The target is a tail fiber assembly protein from Wohlfahrtiimonas, or possibly one domain of it. The site in question combines several strands near the start of its chain with neighboring helices and loops, and the binder is a 121-residue nanobody.

Target sequence: MKTKHFKDKNNNLFGIIIHKENAETWESEIQEDWTEITIEEARDIANPPLTQEELDAQKEAENQAFLASETRRTNDAITVLDDAIEFELATNEEMVQHKELRKYRLMLSRVPNQETWLLNPVWPICPEFFKPKE

Starting nanobody: QVQLVETGGGLVQPGGSLRLSCAASGFTFSSATMGWARQVPGKGLEWVSYIYPDGTTYYQDSVKGRFTISRDNAKSTVYLQMNSLKPEDTAVYYCATLNFIRGTDAAQVSWGQGTQVTVSS

Predicted structure:
């Protein structure tokens, strides 16, 4: 069973289902102001793709969310290490990690100062020990 | 104005089942032909199934025996029961309606926004 798709001049969408009974006559139902279109064109008229402005807004929102999330994750890790240092429980490795995280936090705080912010930020390199696993 | 809202998509393993629903409003549901189409990644959009007002159904060959379209006129809802799902059934599924112009084989068509179905291990 096939369906033919059409639009009128106002982008109203139409279809004709072709079956055994109308196989010889279905074309007579096409209206004068209709243009035949593909099913994909019909779907796109009904659900237009996002504009560049809309795509850019999505990217900007994602960048703001990532900065907020990464800053919080970094602050939480630093807070635990602050406690370890205060109570004299920090290992030598934790002392090094604490310094690297504080540098990473500082660099994250400067991302909004970039001229390419908000759309195309350059992210600081996350310390290897702090990268998310898998 | 016609509104079609699809629900029921998701992630499922091969051999699994999903039931899609499409809630309709803004037209006389009981006299409309309802259908499902799907957009397979990297491929074209294709019709999957139709159900006519009298309950007559059509299925594309690749889903016959696995998918069942049904309608509930009291709830203005069309369903697609998808069984024995395969990775090739992965697609965005769109609900659509054809409201036939009286005395013709031509219909005004409306489309939903789509729901994602992913079949993967």
């Amino acid at each position: 069973m096939k369906t033919k798709h059409f639009k009128d001049k106002n982008n109203n969408l139409f279809g004709i289902i072709i079956h055994k009974e109308n196989a010889e006559t279905w074309e007579s139902e096409i209206q004068e102001d209709w243009t035949e279109i593909t099913i994909e064109e019909a779907r796109d008229i009904a659900n237009p793709p996002l504009t560049q402005e809309e795509l850019d807004a999505q990217k900007e929102a994602e960048n703001q969310a990532f900065l907020a999330s990464e800053t919080r994750r970094t602050n939480d890790a630093i807070t635990v290490l602050d406690d370890a240092i205060e109570f004299e429980l920090a290992t030598n490795e934790e002392m090094v990690q604490h310094k690297e995280l504080r540098k990473y936090r500082l660099m994250l705080s400067r991302v909004p100062n970039q001229e390419t912010w908000l759309l195309n930020p350059v992210w600081p390199i996350c310390p290897e020990f702090f990268k998310p696993k898998e | 104005q016609v509104q079609l809202v699809e629900t029921g998509g998701g992630l499922v393993q091969p051999g699994g089942s999903l039931r899609l629903s499409c809630a309709a409003s803004g037209f006389t549901f009981s006299s409309a032909t309802m259908g499902w189409a799907r957009q397979v990644p990297g491929k074209g959009l294709e019709w999957v199934s139709y159900i006519y007002p009298d309950g007559t159904t059509y299925y594309q060959d690749s889903v016959k025996g696995r998918f069942t379209i049904s309608r509930d006129n009291a709830k203005s809802t069309v369903y697609l029961q998808m069984n024995s799902l395969k990775p090739e059934d992965t697609a965005v599924y769109y609900c659509a309606t054809l409201n036939f112009i009286r005395g013709t084989d031509a219909a005004q068509v409306s489309w939903g926004q789509g729901t994602q179905v992913t079949v993967s291990s």

Residues are numbered sequentially along each chain, not by an antibody scheme. Every structure and binding outcome here is a computer prediction, not a measurement.

At the start, the nanobody's CDR3 loop runs along a target strand, with Ala107 and Val109 making backbone hydrogen bonds to the target's Gly15 and Leu13. CDR2 meets the target's Met1, Thr3 and Ile17, while framework residues cover the target helix that carries Ile39 and Arg43.

Round 1 tries Tyr58Ala + Gln108Ile + Val109Gly, and the binder is expected to bind far less tightly. Beforehand, Tyr58 in CDR2 rests on the target's Met1, while Gln108 and Val109 in CDR3 both lie against its Phe14. The variant cannot be placed reliably, so its contacts are unknown. Stripping two side chains down may remove too much packing, and the starting design stays.

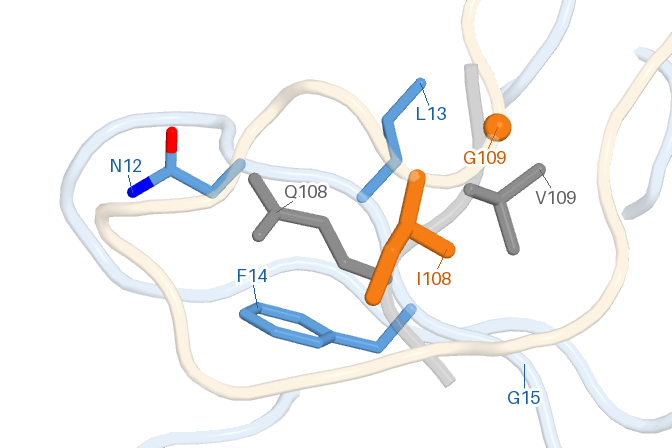
Val109Gly and Gln108Ile, laid onto the earlier design's pose, with old side chains in gray, new ones in orange and the target's Asn12 to Gly15 in blue. These views use one predicted model apiece and draw its polar contacts as dashes; the text follows the consensus of the predictions, so the two can differ.

Round 2 brings Thr104Ser + Gln108Arg, and predicted binding moves upward. In CDR3, Thr104 only grazes the target's Glu29, whereas serine hydrogen-bonds to it. Arginine keeps the contact with the target's Phe14, a reasonable partner for a long, positively charged side chain, and the binder's Ala106 gains contact with the target's Ile16. Neither change can claim the credit alone, and both are carried forward.

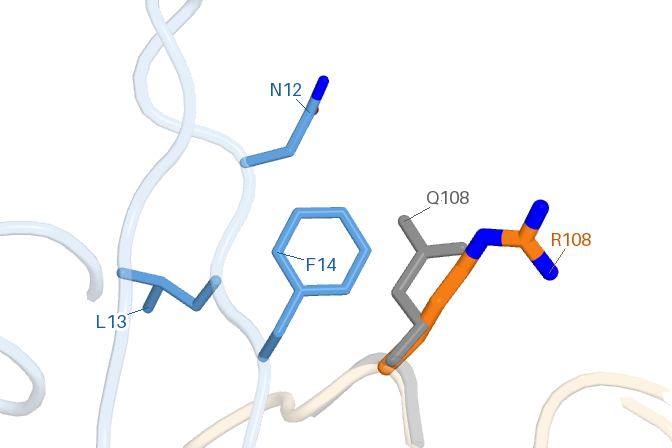
Gln108Arg beside the target's Asn12, Leu13 and Phe14.

In round 3, Arg108Pro is predicted to be highly detrimental to binding. Proline still touches the target's Phe14, but the binder's Ile101 loses that same ring, and its Asp105 trades contact with the target's Glu29 for a hydrogen bond to the target's His19. Proline restricts the backbone, so these shifts suggest a distorted loop. Arginine stays.

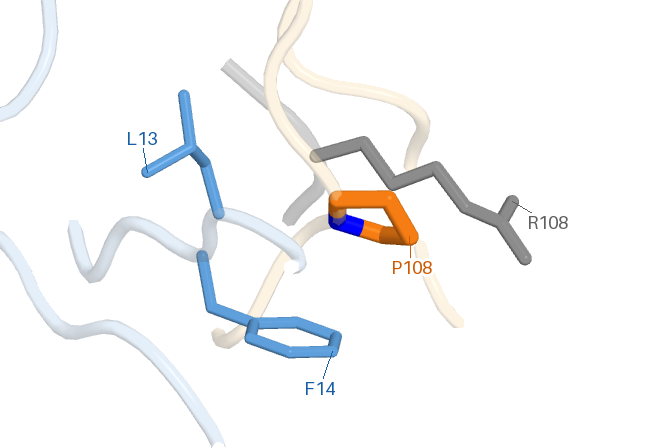
Arg108Pro with the target's Leu13 and Phe14.

Round 4's variant, Tyr50Phe + Ser104Asp, should bind less tightly than the best design so far, by the prediction. Without its hydroxyl, CDR2 position 50 loses a hydrogen bond to the target's Thr3, though the ring lies against the target's Met1 and Ile17. Asp104 replaces serine's hydrogen bond to the target's Glu29 with two negative charges side by side. Either could hurt, and neither is kept.

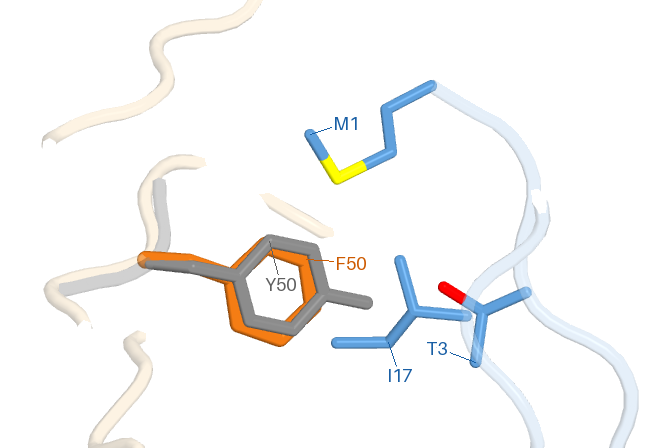
Tyr50Phe among the target's Met1, Thr3 and Ile17.

With Ser104Gly in round 5, the binder is expected to bind about as tightly as before. Glycine gives up the hydrogen bond to the target's Glu29, but the backbone of the binder's Asp105 forms one instead, which may compensate. Serine stays, although its hydroxyl looks dispensable.

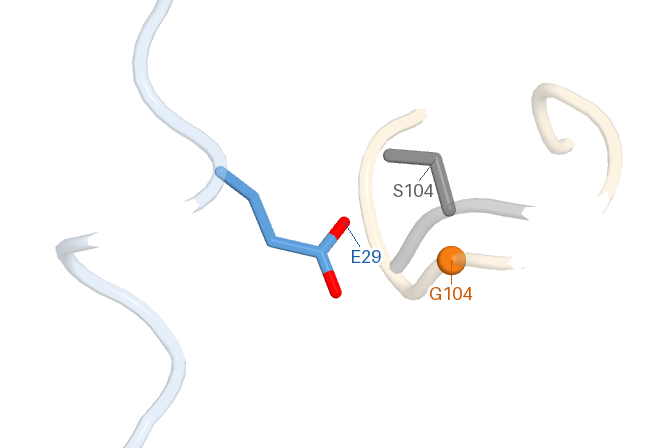
Ser104Gly next to the target's Glu29.

Round 6 pairs Tyr50Phe + Ser104Asn, and modelled binding falls below the best design so far. Asparagine keeps a hydrogen bond to the target's Glu29 and brings no repelling charge. Phe50 touches the target's Thr3 but cannot hydrogen-bond to it, although the binder's Trp47 now does. The pair is dropped. Two setbacks sharing Tyr50Phe suggest that the hydroxyl matters, though neither isolates it.

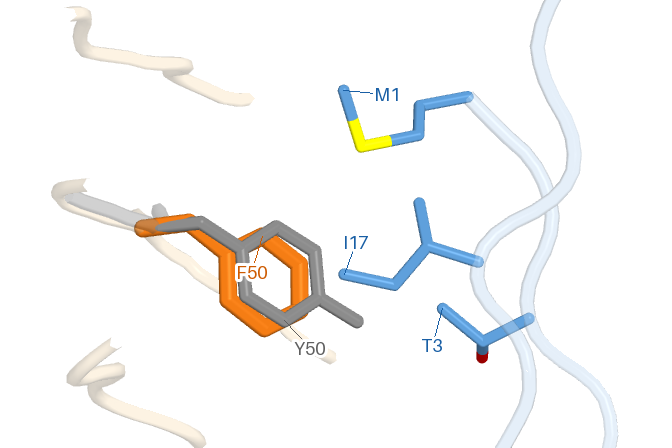
Tyr50Phe, with Met1, Thr3 and Ile17 of the target.

Round 7 combines Tyr58Phe + Ser104Gly + Ala106Val, a set computed to be very harmful to binding. Phe58 still rests on the target's Met1, and Gly104, which has no stable contact here, is tolerated by itself. Val106 keeps alanine's contacts with the target's Ile16 and Trp34 and also reaches its Glu29. A branched side chain may crowd this spot in CDR3, but the blame could be shared, and all three are discarded.

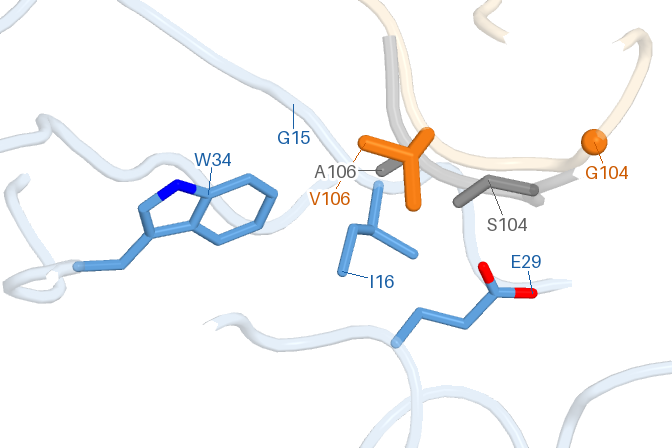
Ala106Val and Ser104Gly near the target's Ile16, Glu29 and Trp34.

The round 8 variant, Tyr52Leu + Arg108Lys + Val109Ser, is predicted to bind less tightly than the best design so far. CDR2 position 52 loses a faint contact with the target's Ile17, while lysine lies on the target's Phe14 as arginine does. Ser109 keeps the backbone hydrogen bond to the target's Leu13 but loses valine's packing against that residue and Phe14. A small polar group on a greasy patch is a plausible cause, and the set is rejected.

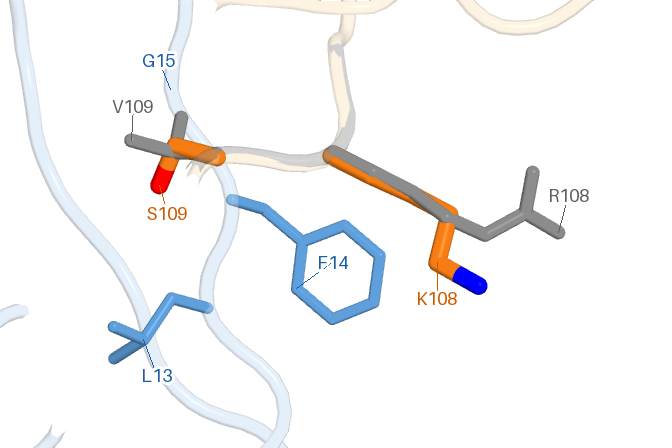
Val109Ser and Arg108Lys along the target's Leu13, Phe14 and Gly15.

With Ser104Lys + Val109Phe in round 9, the binder is expected to bind far less tightly. Lysine touches the target's Glu29 but loses serine's hydrogen bond, despite their opposite charges. Phe109 keeps valine's contacts and adds the target's His5 and Gly15. More contact need not mean a better fit, and the ring may be too bulky where the two backbones pair. Neither change is kept.

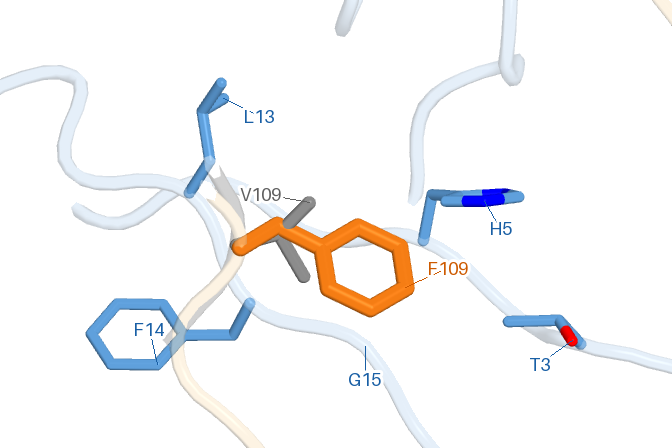
Val109Phe amid the target's His5, Leu13, Phe14 and Gly15.

After round 10's Arg108Ile + Val109Phe, computed binding drops sharply from the best design so far. Ile108 still meets the target's Phe14, and Phe109 retains valine's contacts while reaching the target's His5. The contacts alone do not explain the drop. Phenylalanine now appears in two rejected pairs, which adds to the suspicion that it is too large.

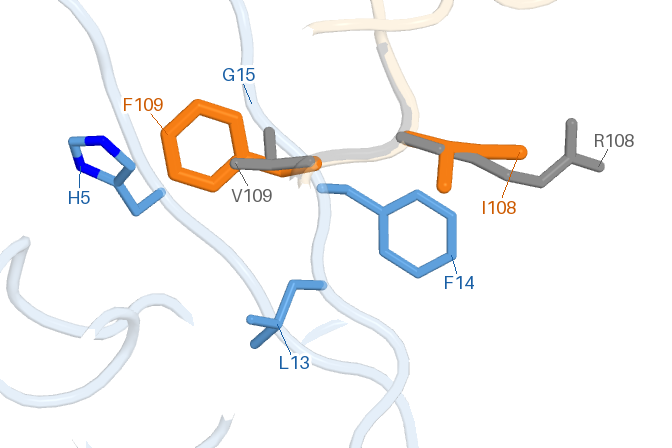
Val109Phe and Arg108Ile with the target's His5, Leu13 and Phe14.

In round 11, Tyr50Thr + Ile101Val + Asp105Val is predicted to be severely detrimental. The original residues all have partners on the target: Tyr50 hydrogen-bonds to Thr3, Ile101 leans on Phe14, and Asp105 hydrogen-bonds to Asn22. No trustworthy arrangement of the new complex emerges. Disturbing CDR2 and CDR3 together may cost too many supports, and the variant is set aside.

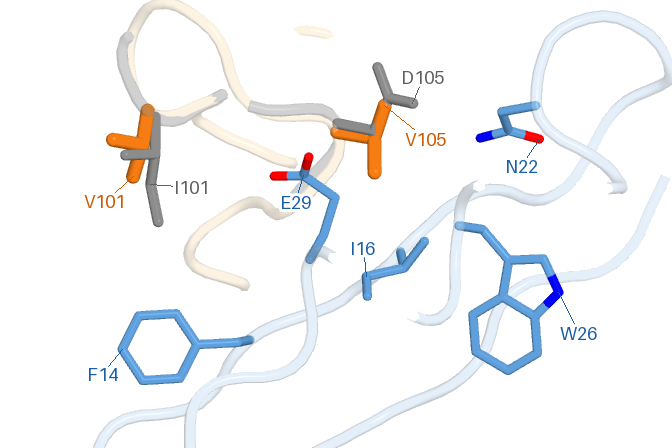
Asp105Val and Ile101Val near the target's Phe14, Asn22 and Glu29.

Round 12's variant, Ile101Glu + Asp105Gln + Ala107Asn, should bind far less tightly, according to the model. It puts a charge where isoleucine meets the target's Phe14, alters the partner of the target's Asn22, and enlarges the residue whose backbone pairs with the target's Gly15. Any of these could be costly, but the variant's placement is too uncertain to tell. None is carried forward.

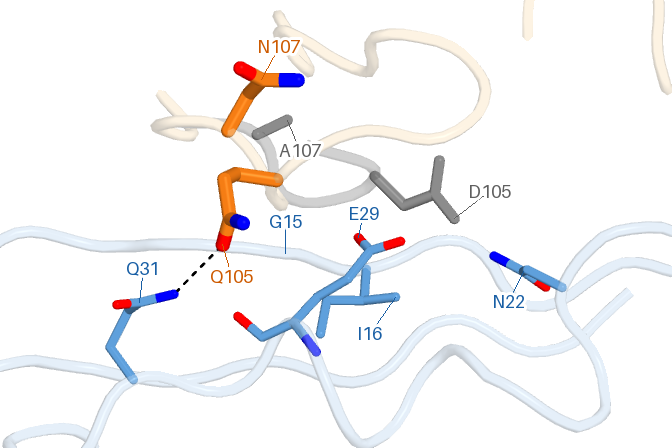
Asp105Gln and Ala107Asn beside the target's Gly15, Asn22 and Glu29.

With Leu98Phe in round 13, the binder is expected to bind more tightly. Leucine, near the start of CDR3, touches only the target's Ile17, while phenylalanine also reaches its Thr3 and Gly15. Glycine has no side chain, so the broad ring probably fills space left open above the strands. The binder's Asp105 stops packing against the target's Glu29. This lone change earns the credit and joins the best design so far.

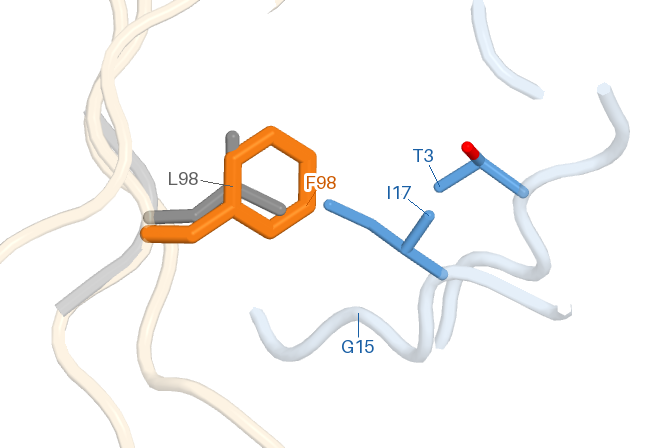
Leu98Phe with the target's Thr3, Gly15 and Ile17.

Round 14 makes the change Asp54Gly, and predicted binding moves neither up nor down to speak of. This CDR2 position has no lasting contact with the target as either residue, which probably explains the indifference. Aspartate stays.

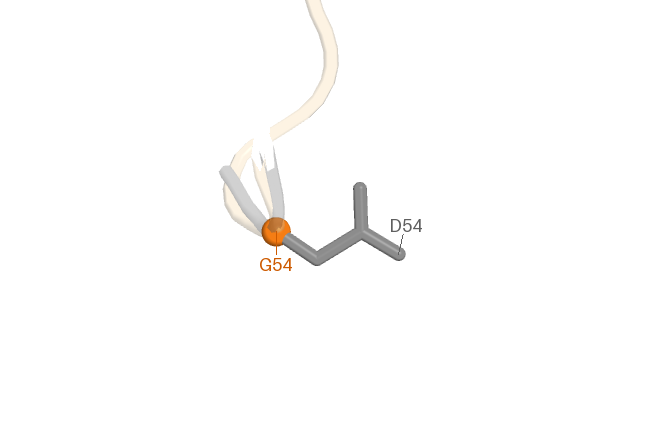
Asp54Gly, with no target residue near enough to draw.

Round 15 tries Arg108Pro with Phe98 now in place, and the change is computed to be detrimental. As in round 3, proline keeps contact with the target's Phe14 while the binder's Ile101 loses it. The penalty is smaller here, but the repeat supports the idea that proline unsettles another part of the loop. Arginine is retained.

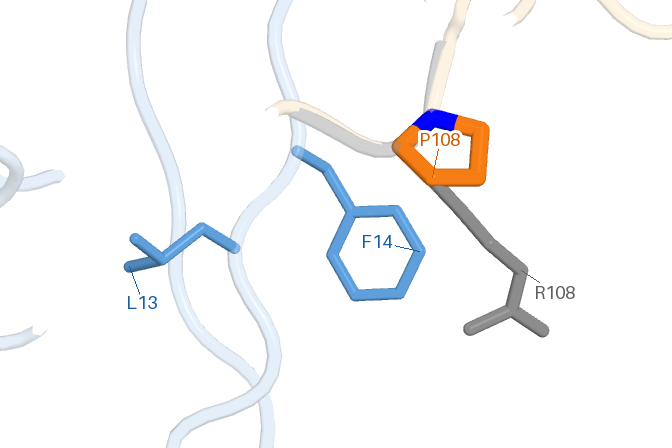
Arg108Pro alongside Leu13 and Phe14 of the target.

The Ser104Ala variant of round 16 is predicted to bind about as well as the best design so far. Alanine only brushes the target's Glu29, but the backbones of the binder's Asp105 and Ala106 both gain hydrogen bonds to it. As with glycine, the loop seems to find a substitute for serine's hydroxyl. Serine remains.

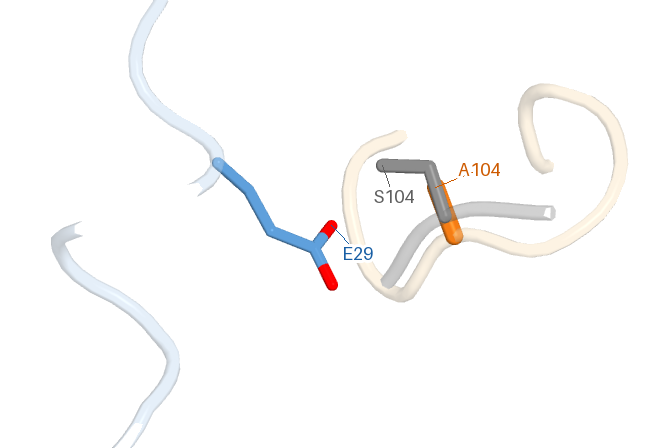
Ser104Ala and the target's Glu29.

With Tyr58Glu + Phe100Tyr + Asp105Thr in round 17, the binder is expected to bind more tightly. Glu58 rests on the target's Met1 as tyrosine does, and CDR3 position 100 has no stable target contact before or after. The visible difference is at 105, where aspartate holds a negative charge near the target's Glu29. Neutral threonine keeps the hydrogen bond to the target's Asn22 and bonds to Glu29 through both side chain and backbone, while the binder's Ser104 lets go.

Trading repulsion for hydrogen bonds is a likely explanation, though no variant tests it alone. All three changes are carried forward.

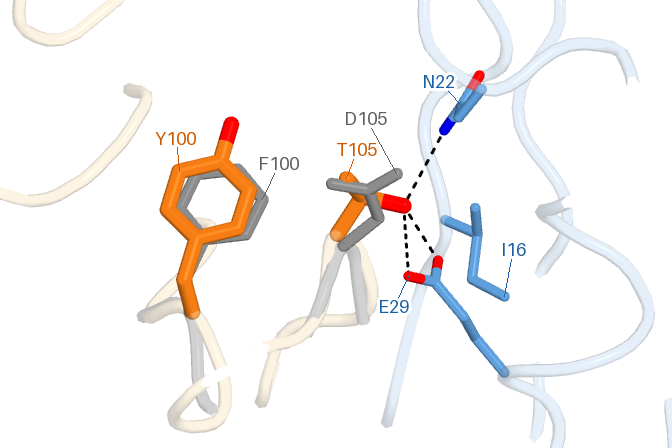
Asp105Thr and Phe100Tyr with the target's Ile16, Asn22 and Glu29.

After Ala106Ser in round 18, modelled binding stays about level. Serine keeps alanine's contacts with the target's Ile16 and Trp34 and adds a backbone hydrogen bond to its Glu29, while the binder's Thr33 comes to touch the target's Ile17. The extra contacts bring no clear gain, so alanine stays.

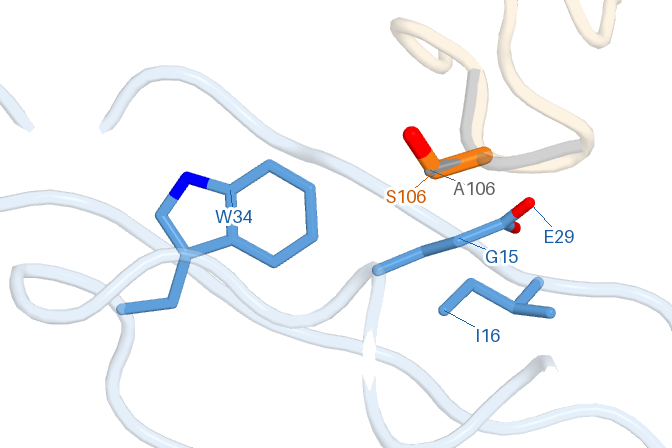
Ala106Ser near the target's Ile16, Glu29 and Trp34.

The overall best is the round 17 design, which carries Tyr58Glu + Leu98Phe + Phe100Tyr + Thr104Ser + Asp105Thr + Gln108Arg. It is predicted to bind far better than the starting nanobody, and its interface is modelled with confidence.

Final nanobody: QVQLVETGGGLVQPGGSLRLSCAASGFTFSSATMGWARQVPGKGLEWVSYIYPDGTTEYQDSVKGRFTISRDNAKSTVYLQMNSLKPEDTAVYYCATFNYIRGSTAARVSWGQGTQVTVSS

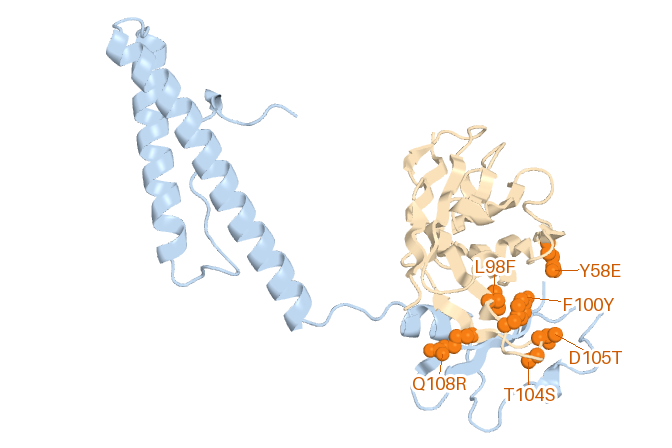
The whole final complex, with the target in pale blue, the binder in pale orange and side chains that differ from the start as orange spheres.

So what does this target want? The predictions favor a CDR3 that pairs backbone to backbone with the target's Leu13 and Gly15, through binder positions 109 and 107. Around that pairing they favor an aromatic ring at 98, the only improvement traced to a single change, and a medium-sized hydrophobic valine at 109. Position 106 suits a small residue, alanine or serine. The binder's Ile101 and Arg108 share the target's Phe14, and in the final design the arginine also hydrogen-bonds to the target's Asn12.

Near the target's Asn22 and Glu29, a neutral hydrogen-bonding residue such as threonine appears to suit binder position 105, while 104 accepts serine, alanine or glycine. In CDR2, tyrosine is favored at 50, probably for its bond to the target's Thr3. The framework supplies the rest, though no round tests it: Gln39 and Tyr94 hydrogen-bond to the target's Arg43, Trp47 to its His5, and Leu45 and Trp111 cover the target helix around Ile39.

The clearest thing to avoid is proline at binder position 108. On evidence from combined changes only, the predictions also lean against phenylalanine, serine or glycine at 109, valine at 106, losing the hydroxyl at 50, and placing a negative charge beside the target's Glu29.